# Substitutions in a minibinder against a DUF861 protein

The target was a DUF861 domain-containing protein from *Pigmentiphaga aceris*.

Target sequence: MPVTVLSQTSTVALPEDGPLLASLTDPASRTGTLHIPLEGAGDNRTGVWECTPGRFARQLKNAELMHIVAGSCTFTPEGGEPHAISAGDTLFFPAHTRGMWEIHQTLRKVFVVFADIPEQ

Starting binder sequence: SELEQEFKTLDKRAEKIVRALLKAYKIKTFDKLKDFFEDDLSHQAFNKDNKIKYKFLIKSAKYFYEKYKDEQ

In silico complex, binder last:
């Protein structure tokens, strides 16, 4: 099986998704996503994602591991304390995590979304 | 009208996303494709307007999934 290399993730061009529907700010945050198939990873999904400054609520249906390659944000889980996040940080979000994102500087992440994680 | 233009824009986004996902991943069911929308676009449950847009995106995505699924 081949090794898949995600090269230059901090700078690789990403297909644009457009304005984020949930954005609470004007102009709305805009996102871009590069979907990257991984051979041998089953239904787990990977890619690179970018989001411009703004504030929005988000619910993550699936568990997700994120490594931040650029930018900064604050994530406040519902009922919890805010987390300041910046380039170099790696985060794990359990399935059904809900909270508020505030993007301060255009945020770019490498992510893995884990398929079929049972609800707790 | 502004509303008609907004839904045309959402329709174009759904088509683009569906085609991109079918090229990137082996997606065998619409429910599996819907999971991508729940991870990327579905998160707007906090107000009525976004719930309406989300429902439209999902219906539109199902249409484009059926249209393009056999091209893989």
């Amino acid at each position: 099986m081949p090794v898949t290399v995600l090269s230059q993730t901090s700078t690789v061009a990403l297909p644009e998704d457009g304005p984020l529907l949930a954005s609470l700010t004007d102009p709305a945050s805009r996102t871009g996503t590069l979907h990257i198939p991984l051979e041998g990873a089953g239904d787990n999904r990977t890619g690179v994602w970018e989001c411009t400054p703004g504030r929005f609520a988000r619910q993550l249906k699936n568990a997700e591991l994120m490594h931040i390659v650029a930018g900064s944000c604050t994530f406040t889980p519902e009922g919890g304390e805010p987390h300041a996040i910046s380039a170099g940080d790696t985060l794990f979000f359990p399935a059904h995590t809900r909270g508020m994102w505030e993007i301060h500087q255009t945020l770019r992440k490498v992510f893995v979304v884990f398929a079929d994680i049972p609800e707790q | 009208s502004e509303l008609e233009q907004e839904f045309k824009t959402l329709d174009k986004r759904a088509e683009k996303i569906v085609r991109a996902l079918l090229k990137a991943y082996k997606i065998k069911t619409f429910d599996k494709l819907k999971d991508f929308f729940e991870d990327d676009l579905s998160h707007q449950a906090f107000n009525k307007d976004n719930k309406i847009k989300y429902k439209f995106l999902i219906k539109s995505a199902k249409y484009f999934y059926e249209k393009y699924k056999d091209e893989q």

All structures and binding outcomes here came from computation, not from experiment.

## 1. Positions 13 and 44

Substituting R to K at position 13 and Q to I at position 44 gave a far poorer predicted binder than the starting design. In helix 1, R13 had hydrogen-bonded to the backbone of target D17 and P19; lysine, with fewer donors, kept only the D17 bond, although it touched target L21. In helix 2, Q44 had rested against target L21 and A22, whereas isoleucine merely grazed L21.

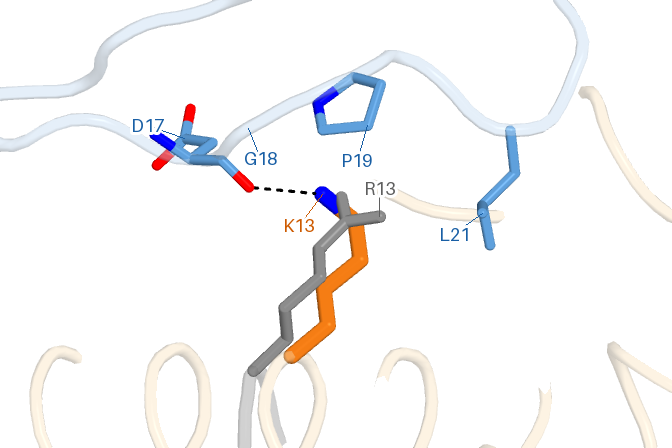
R to K at position 13 beside target D17, G18, P19 and L21, with the old side chain gray, the new one orange and target residues blue. Here and below, any dashes link polar atoms that lie close in one sampled model; a bond that most other predictions lack is treated as absent in the text.

## 2. Positions 43 and 50

The mutant with H to E at position 43 and N to R at position 50 was far inferior by the score. H43 had lain loosely near target R58, and the loop residue N50 had hydrogen-bonded to the backbone of target L21. The mutant could not be placed reliably, leaving the cause unresolved.

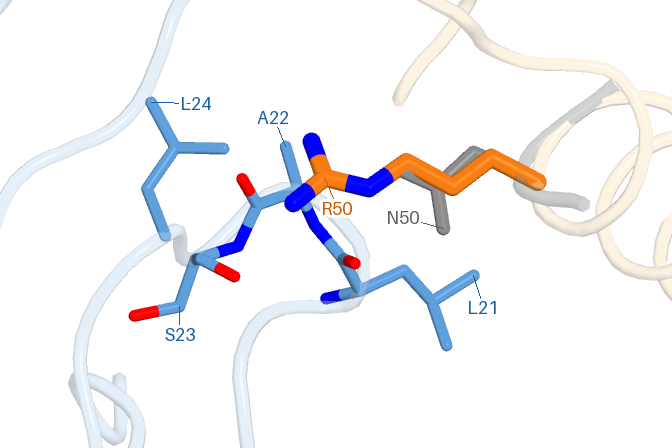
N to R at position 50, laid onto the earlier pose, with target L21, A22, S23 and L24.

## 3. Positions 16 and 24

Together, K to L at position 16 and A to I at position 24 were predicted to destabilize the complex greatly. No dependable binding geometry emerged. Leucine could not replace the hydrogen bond from K16 to the backbone of target E16, and branched isoleucine may have crowded target H35, which A24 had touched.

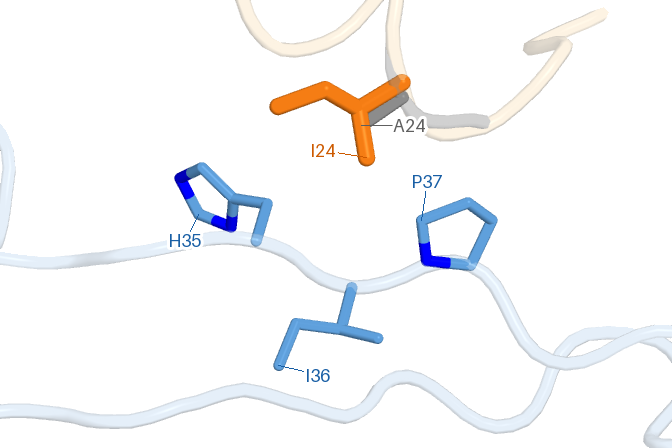
A to I at position 24, laid onto the earlier pose, with target H35, I36 and P37.

## 4. Positions 10 and 25

With L to I at position 10 and Y to L at position 25, the design was a much poorer predicted binder. Its placement was uncertain. Binder L10 had contacted target L21, while Y25, just beyond helix 1, had covered target H35, I36 and P37 and hydrogen-bonded to the I36 and T46 backbone. Losing the tyrosine ring and hydroxyl plausibly contributed.

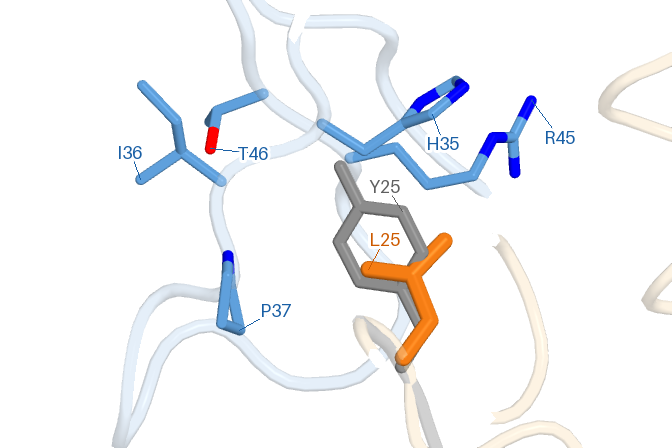
Y to L at position 25, laid onto the earlier pose, with target H35, I36, P37, R45 and T46.

## 5. Positions 39 and 45

Substituting D to H at position 39 and A to G at position 45 was predicted to stabilize the complex, and this mutant became the incumbent. D39, in helix 2, had formed a salt bridge with target R45. In a shifted pose, histidine lay against target L60, K61, N62 and V113 and hydrogen-bonded to E64 and the N62 backbone. A polar ring may suit this mixed surface. Glycine made only glancing contacts but could have eased the shift.

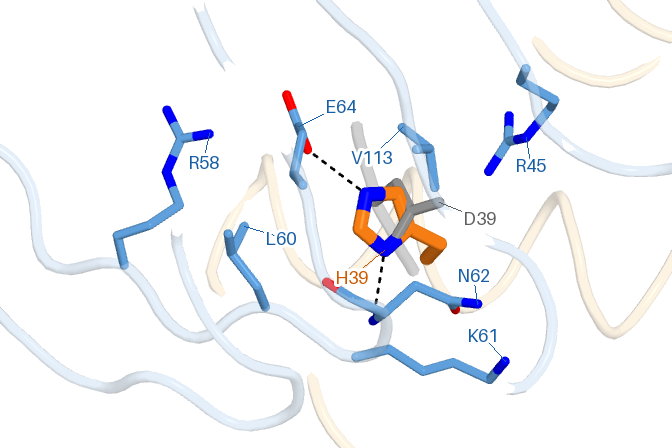
D to H at position 39 with target R45, R58, L60, K61, N62, E64 and V113.

## 6. Positions 32 and 44

The pair K to R at position 32 and Q to D at position 44 proved far inferior to the incumbent by the score. Arginine exchanged the salt bridge between K32 and target D43 for a backbone hydrogen bond. The pose moved, and D44 paired with target R98, away from the P19 to A22 stretch that glutamine had skirted. Binder D40 also lost its salt bridge to target R45, so the new pairings apparently failed to repay the old.

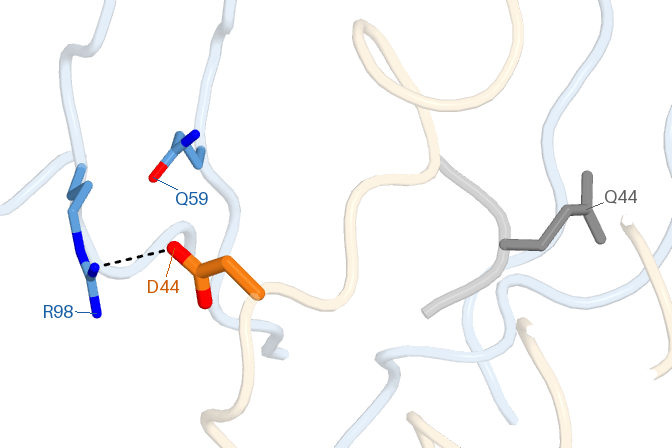
Q to D at position 44, with the old binder laid onto the new pose, beside target Q59 and R98.

## 7. Positions 36 and 48

A better predicted binder, and the next incumbent, came from F to Y at position 36 and K to F at position 48. Tyrosine preserved the contacts of F36 with target R45. K48 had made no lasting contact, whereas F48 settled against target Q59 and hydrogen-bonded to it through its own backbone. This added loop contact may explain the gain, although the substitutions were not separated.

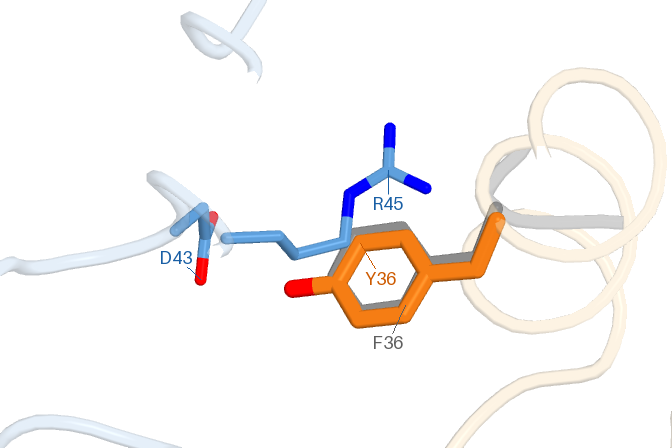
F to Y at position 36 with target D43 and R45.

## 8. Positions 43 and 48

Substituting H to Y at position 43 and F to Q at position 48 was predicted to destabilize the complex severely. In the incumbent, H43 sat against target W49, E64 and F111 and hydrogen-bonded to R58, E64 and K109. Tyrosine may have been too long for this pocket, and glutamine removed the ring beside target Q59. Without a credible pose, neither explanation could be checked.

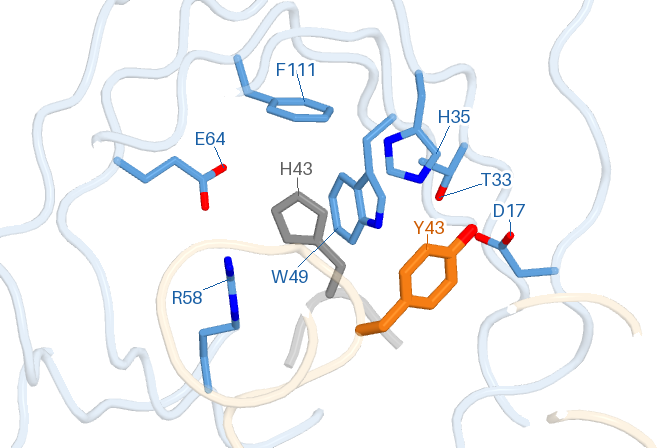
H to Y at position 43, laid onto the earlier pose, with target D17, T33, H35, W49, R58, E64 and F111.

## 9. Positions 40 and 43

The mutant carrying D to S at position 40 and H to Q at position 43 was superior by the score and replaced the incumbent. Serine gave up the hydrogen bond from D40 to target H35. Glutamine retained contact with target W49, F111 and K109 but released R58 and E64, while binder H39 gained target F111 and binder D49 bonded to target Q59. A flexible amide may have let its neighbors fit better.

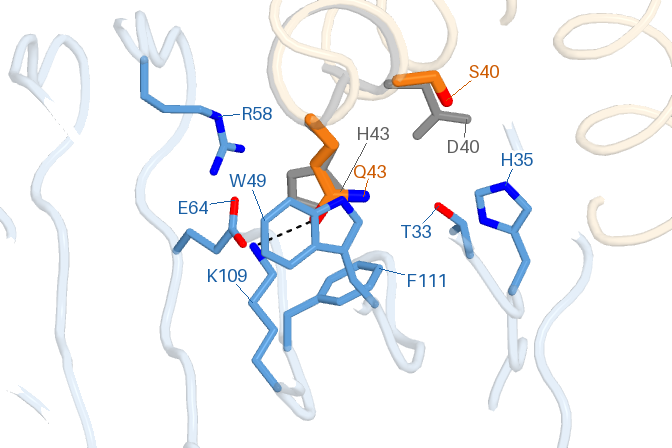
H to Q at position 43 and D to S at position 40 with target T33, H35, W49, R58, E64, K109 and F111.

## 10. Positions 10 and 43

Combining L to Y at position 10 with Q to F at position 43 yielded a poorer predicted binder. Y10 lost the faint contact leucine had with target L21. F43 touched more of the pocket, including target R58, E64 and V113, but could not hydrogen-bond to K109. A nonpolar ring among these charged groups was probably costly.

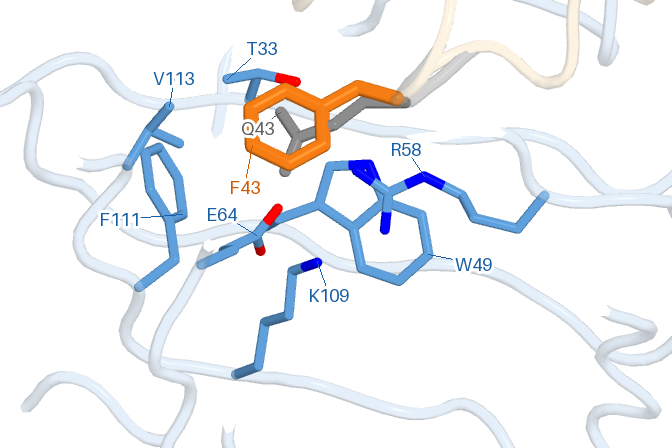
Q to F at position 43 with target T33, W49, R58, E64, K109, F111 and V113.

## 11. Positions 42 and 49

By the score, S to D at position 42 with D to Y at position 49 was inferior. S42 had hydrogen-bonded to target R58 through both backbone and side chain; aspartate formed a salt bridge instead. In the following loop, Y49 reduced the salt bridge with target R98 to a hydrogen bond and lost target Q59. Either exchange could account for the decline.

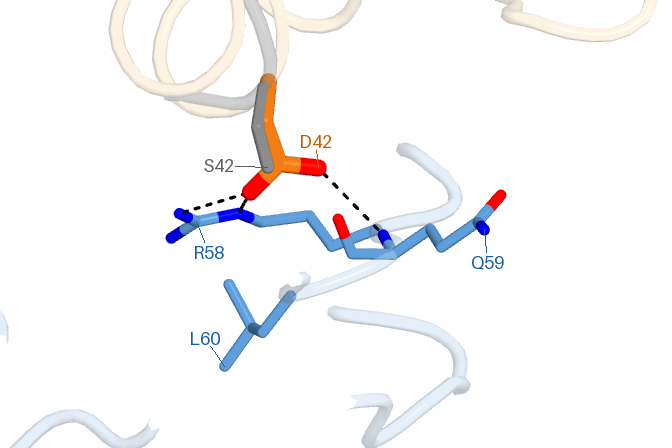
S to D at position 42 with target R58, Q59 and L60.

## 12. Positions 41 and 45

Substituting L to D at position 41 and G to S at position 45 produced a far poorer predicted binder. L41 had hardly reached the target, but aspartate paired with target R58 in a shifted pose, and binder H39 lost its bond to target E64. Serine lacked the main-chain hydrogen bond between G45 and target A22, which may depend on glycine's conformational freedom.

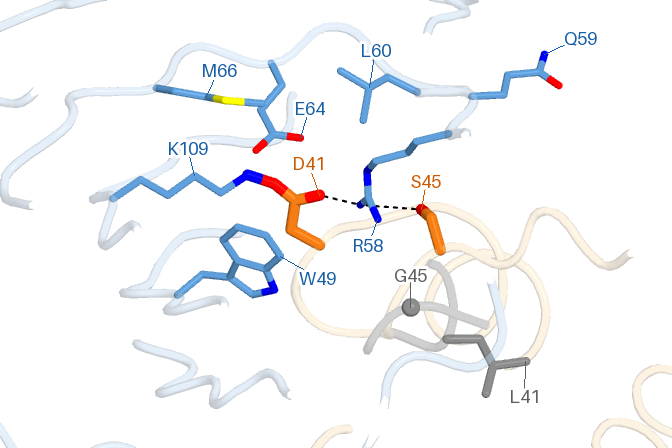
L to D at position 41 and G to S at position 45, with the old binder laid onto the new pose, beside target W49, R58, Q59, L60, E64, M66 and K109.

## 13. Positions 13 and 42

Large destabilization was predicted for R to L at position 13 with S to D at position 42. Leucine still touched target L21 but could not bond to the D17 and P19 backbone. D42 behaved as in mutant 11, so the steeper decline suggested that the arginine's hydrogen bonds mattered, although neither substitution was tested alone.

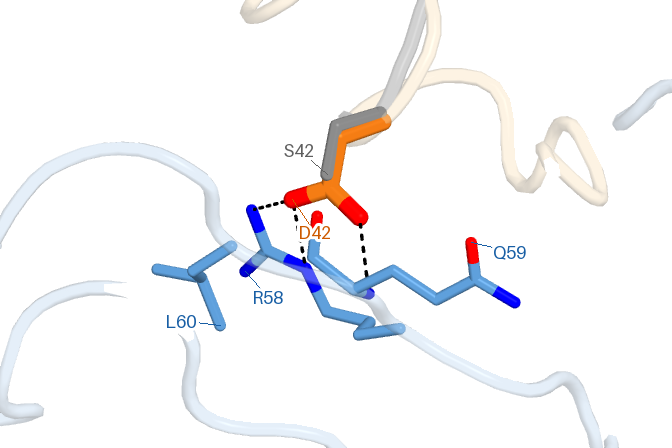
S to D at position 42 with target R58, Q59 and L60.

## 14. Positions 40 and 43

The mutant with S to G at position 40 and Q to A at position 43 was inferior by the score. Glycine lost a marginal contact with target H35 and may have loosened helix 2. Alanine kept the backbone bond to target W49 but reached neither F111 nor K109, probably leaving the pocket underfilled.

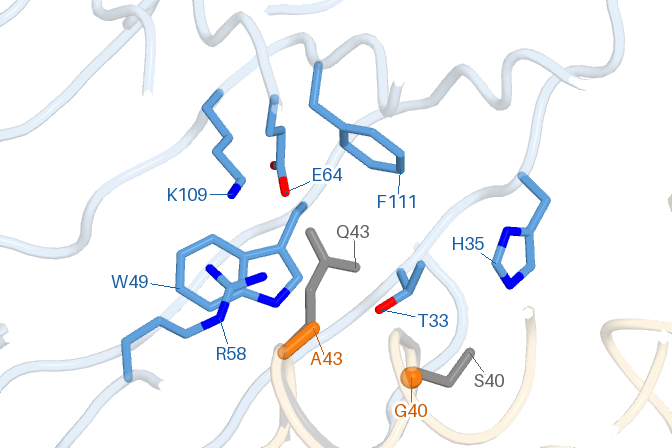
Q to A at position 43 and S to G at position 40 with target T33, H35, W49, R58, E64, K109 and F111.

## 15. Positions 16 and 35

Together, K to N at position 16 and D to W at position 35 were predicted to destabilize the complex. The shorter asparagine no longer reached target E16. Tryptophan spread across target R45, N62 and V113 to A115, but sacrificed the salt bridges from D35 to target R45 and K61. Added surface apparently did not offset the polar losses.

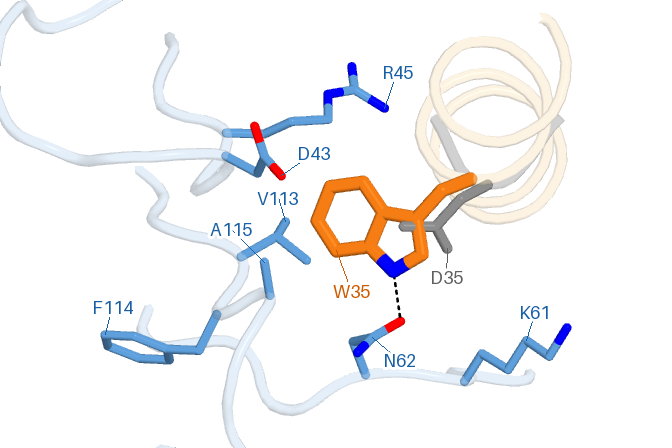
D to W at position 35 with target D43, R45, K61, N62, V113, F114 and A115.

## 16. Positions 24 and 36

A poorer predicted binder resulted from A to M at position 24 and Y to W at position 36. Methionine extended beyond target H35 to P37, and tryptophan lay against target D43 and R45 without the hydrogen bond from Y36 to the D43 backbone. Binder L21 and Y25 lost target H35 and R45, respectively, suggesting that the added bulk displaced neighbors.

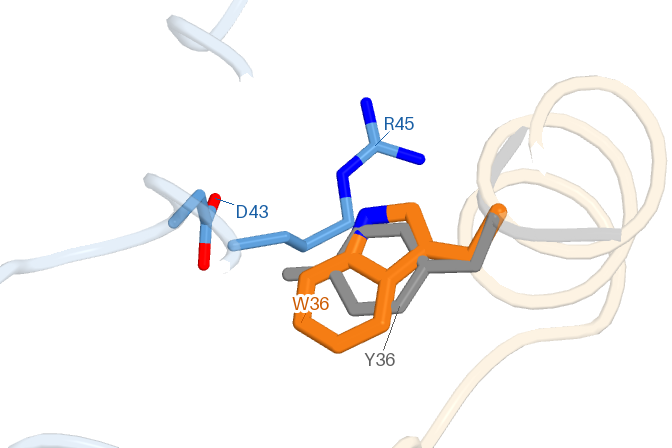
Y to W at position 36 with target D43 and R45.

## 17. Positions 10 and 25

Applied to the current incumbent, L to I at position 10 and Y to L at position 25 were inferior by the score. Unlike mutant 4, this one could be positioned. I10 made no persistent contact, and L25 retained target H35 and P37 but lost R45 and the T46 backbone bond. Tyrosine's reach and hydroxyl again appeared useful.

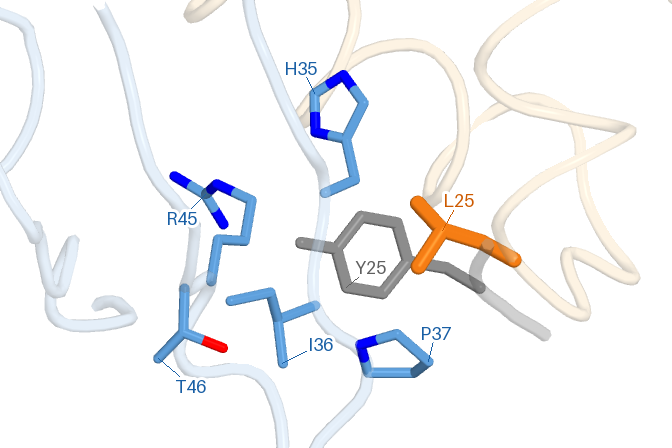
Y to L at position 25 with target H35, I36, P37, R45 and T46.

## 18. Positions 36 and 44

Substituting Y to H at position 36 and Q to L at position 44 was predicted to destabilize the complex. Histidine remained against target R45 but no longer bonded to the D43 backbone. Leucine kept the main-chain bond to target L21 and touched T31, yet lost the glutamine's hydrogen bond to D17. Both lost bonds plausibly contributed.

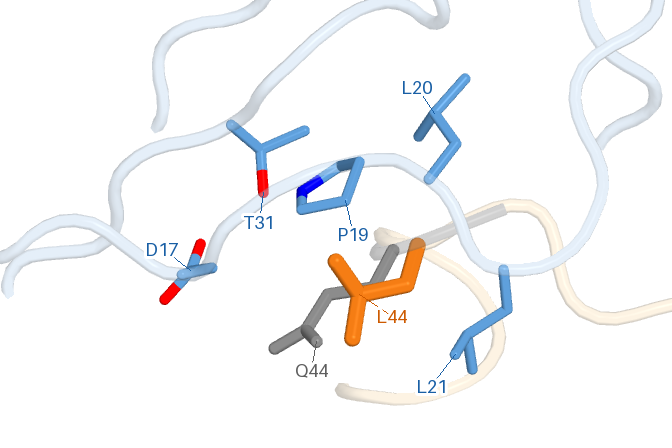
Q to L at position 44 with target D17, P19, L20, L21 and T31.

## Final design and target preferences

Mutant 9 was the best overall, a far better predicted binder than the starting design, with a confidently modelled interface. It carried Y36, H39, S40, Q43, G45 and F48.

Final binder sequence: SELEQEFKTLDKRAEKIVRALLKAYKIKTFDKLKDYFEHSLSQQGFNFDNKIKYKFLIKSAKYFYEKYKDEQ

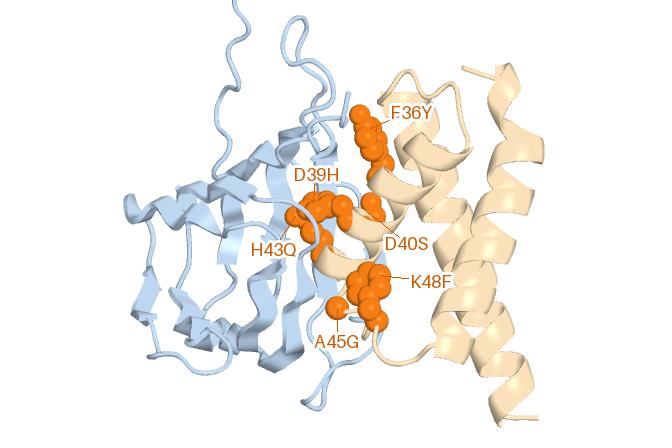
The final complex, with the target pale blue, the binder pale orange and side chains that differ from the start as orange spheres.

Because substitutions came in pairs, individual preferences remain inferences. The predictions favored a polar core on helix 2: histidine at 39 for target R58, E64, F111 and V113, serine at 42 for R58, and glutamine at 43 for W49, F111 and K109. Binder Q44 and G45 held the target's D17 to A22 stretch, while an aromatic at 48 and an acid at 49 engaged target Q59 and R98.

Around this core, the predictions favored long basic side chains at 13 and 16 for the target's E16 to P19 backbone, a small residue at 24, and tyrosines at 25 and 36, which combined ring contact with bonds to the target backbone. Binder K32 complemented target D43, and D35 complemented target R45 and K61.

The predictions disfavored trading hydrogen bonds or salt bridges for hydrophobic bulk, placing phenylalanine, tyrosine or alanine at 43, and adding acids at 41 to 44, even where they formed new salt bridges.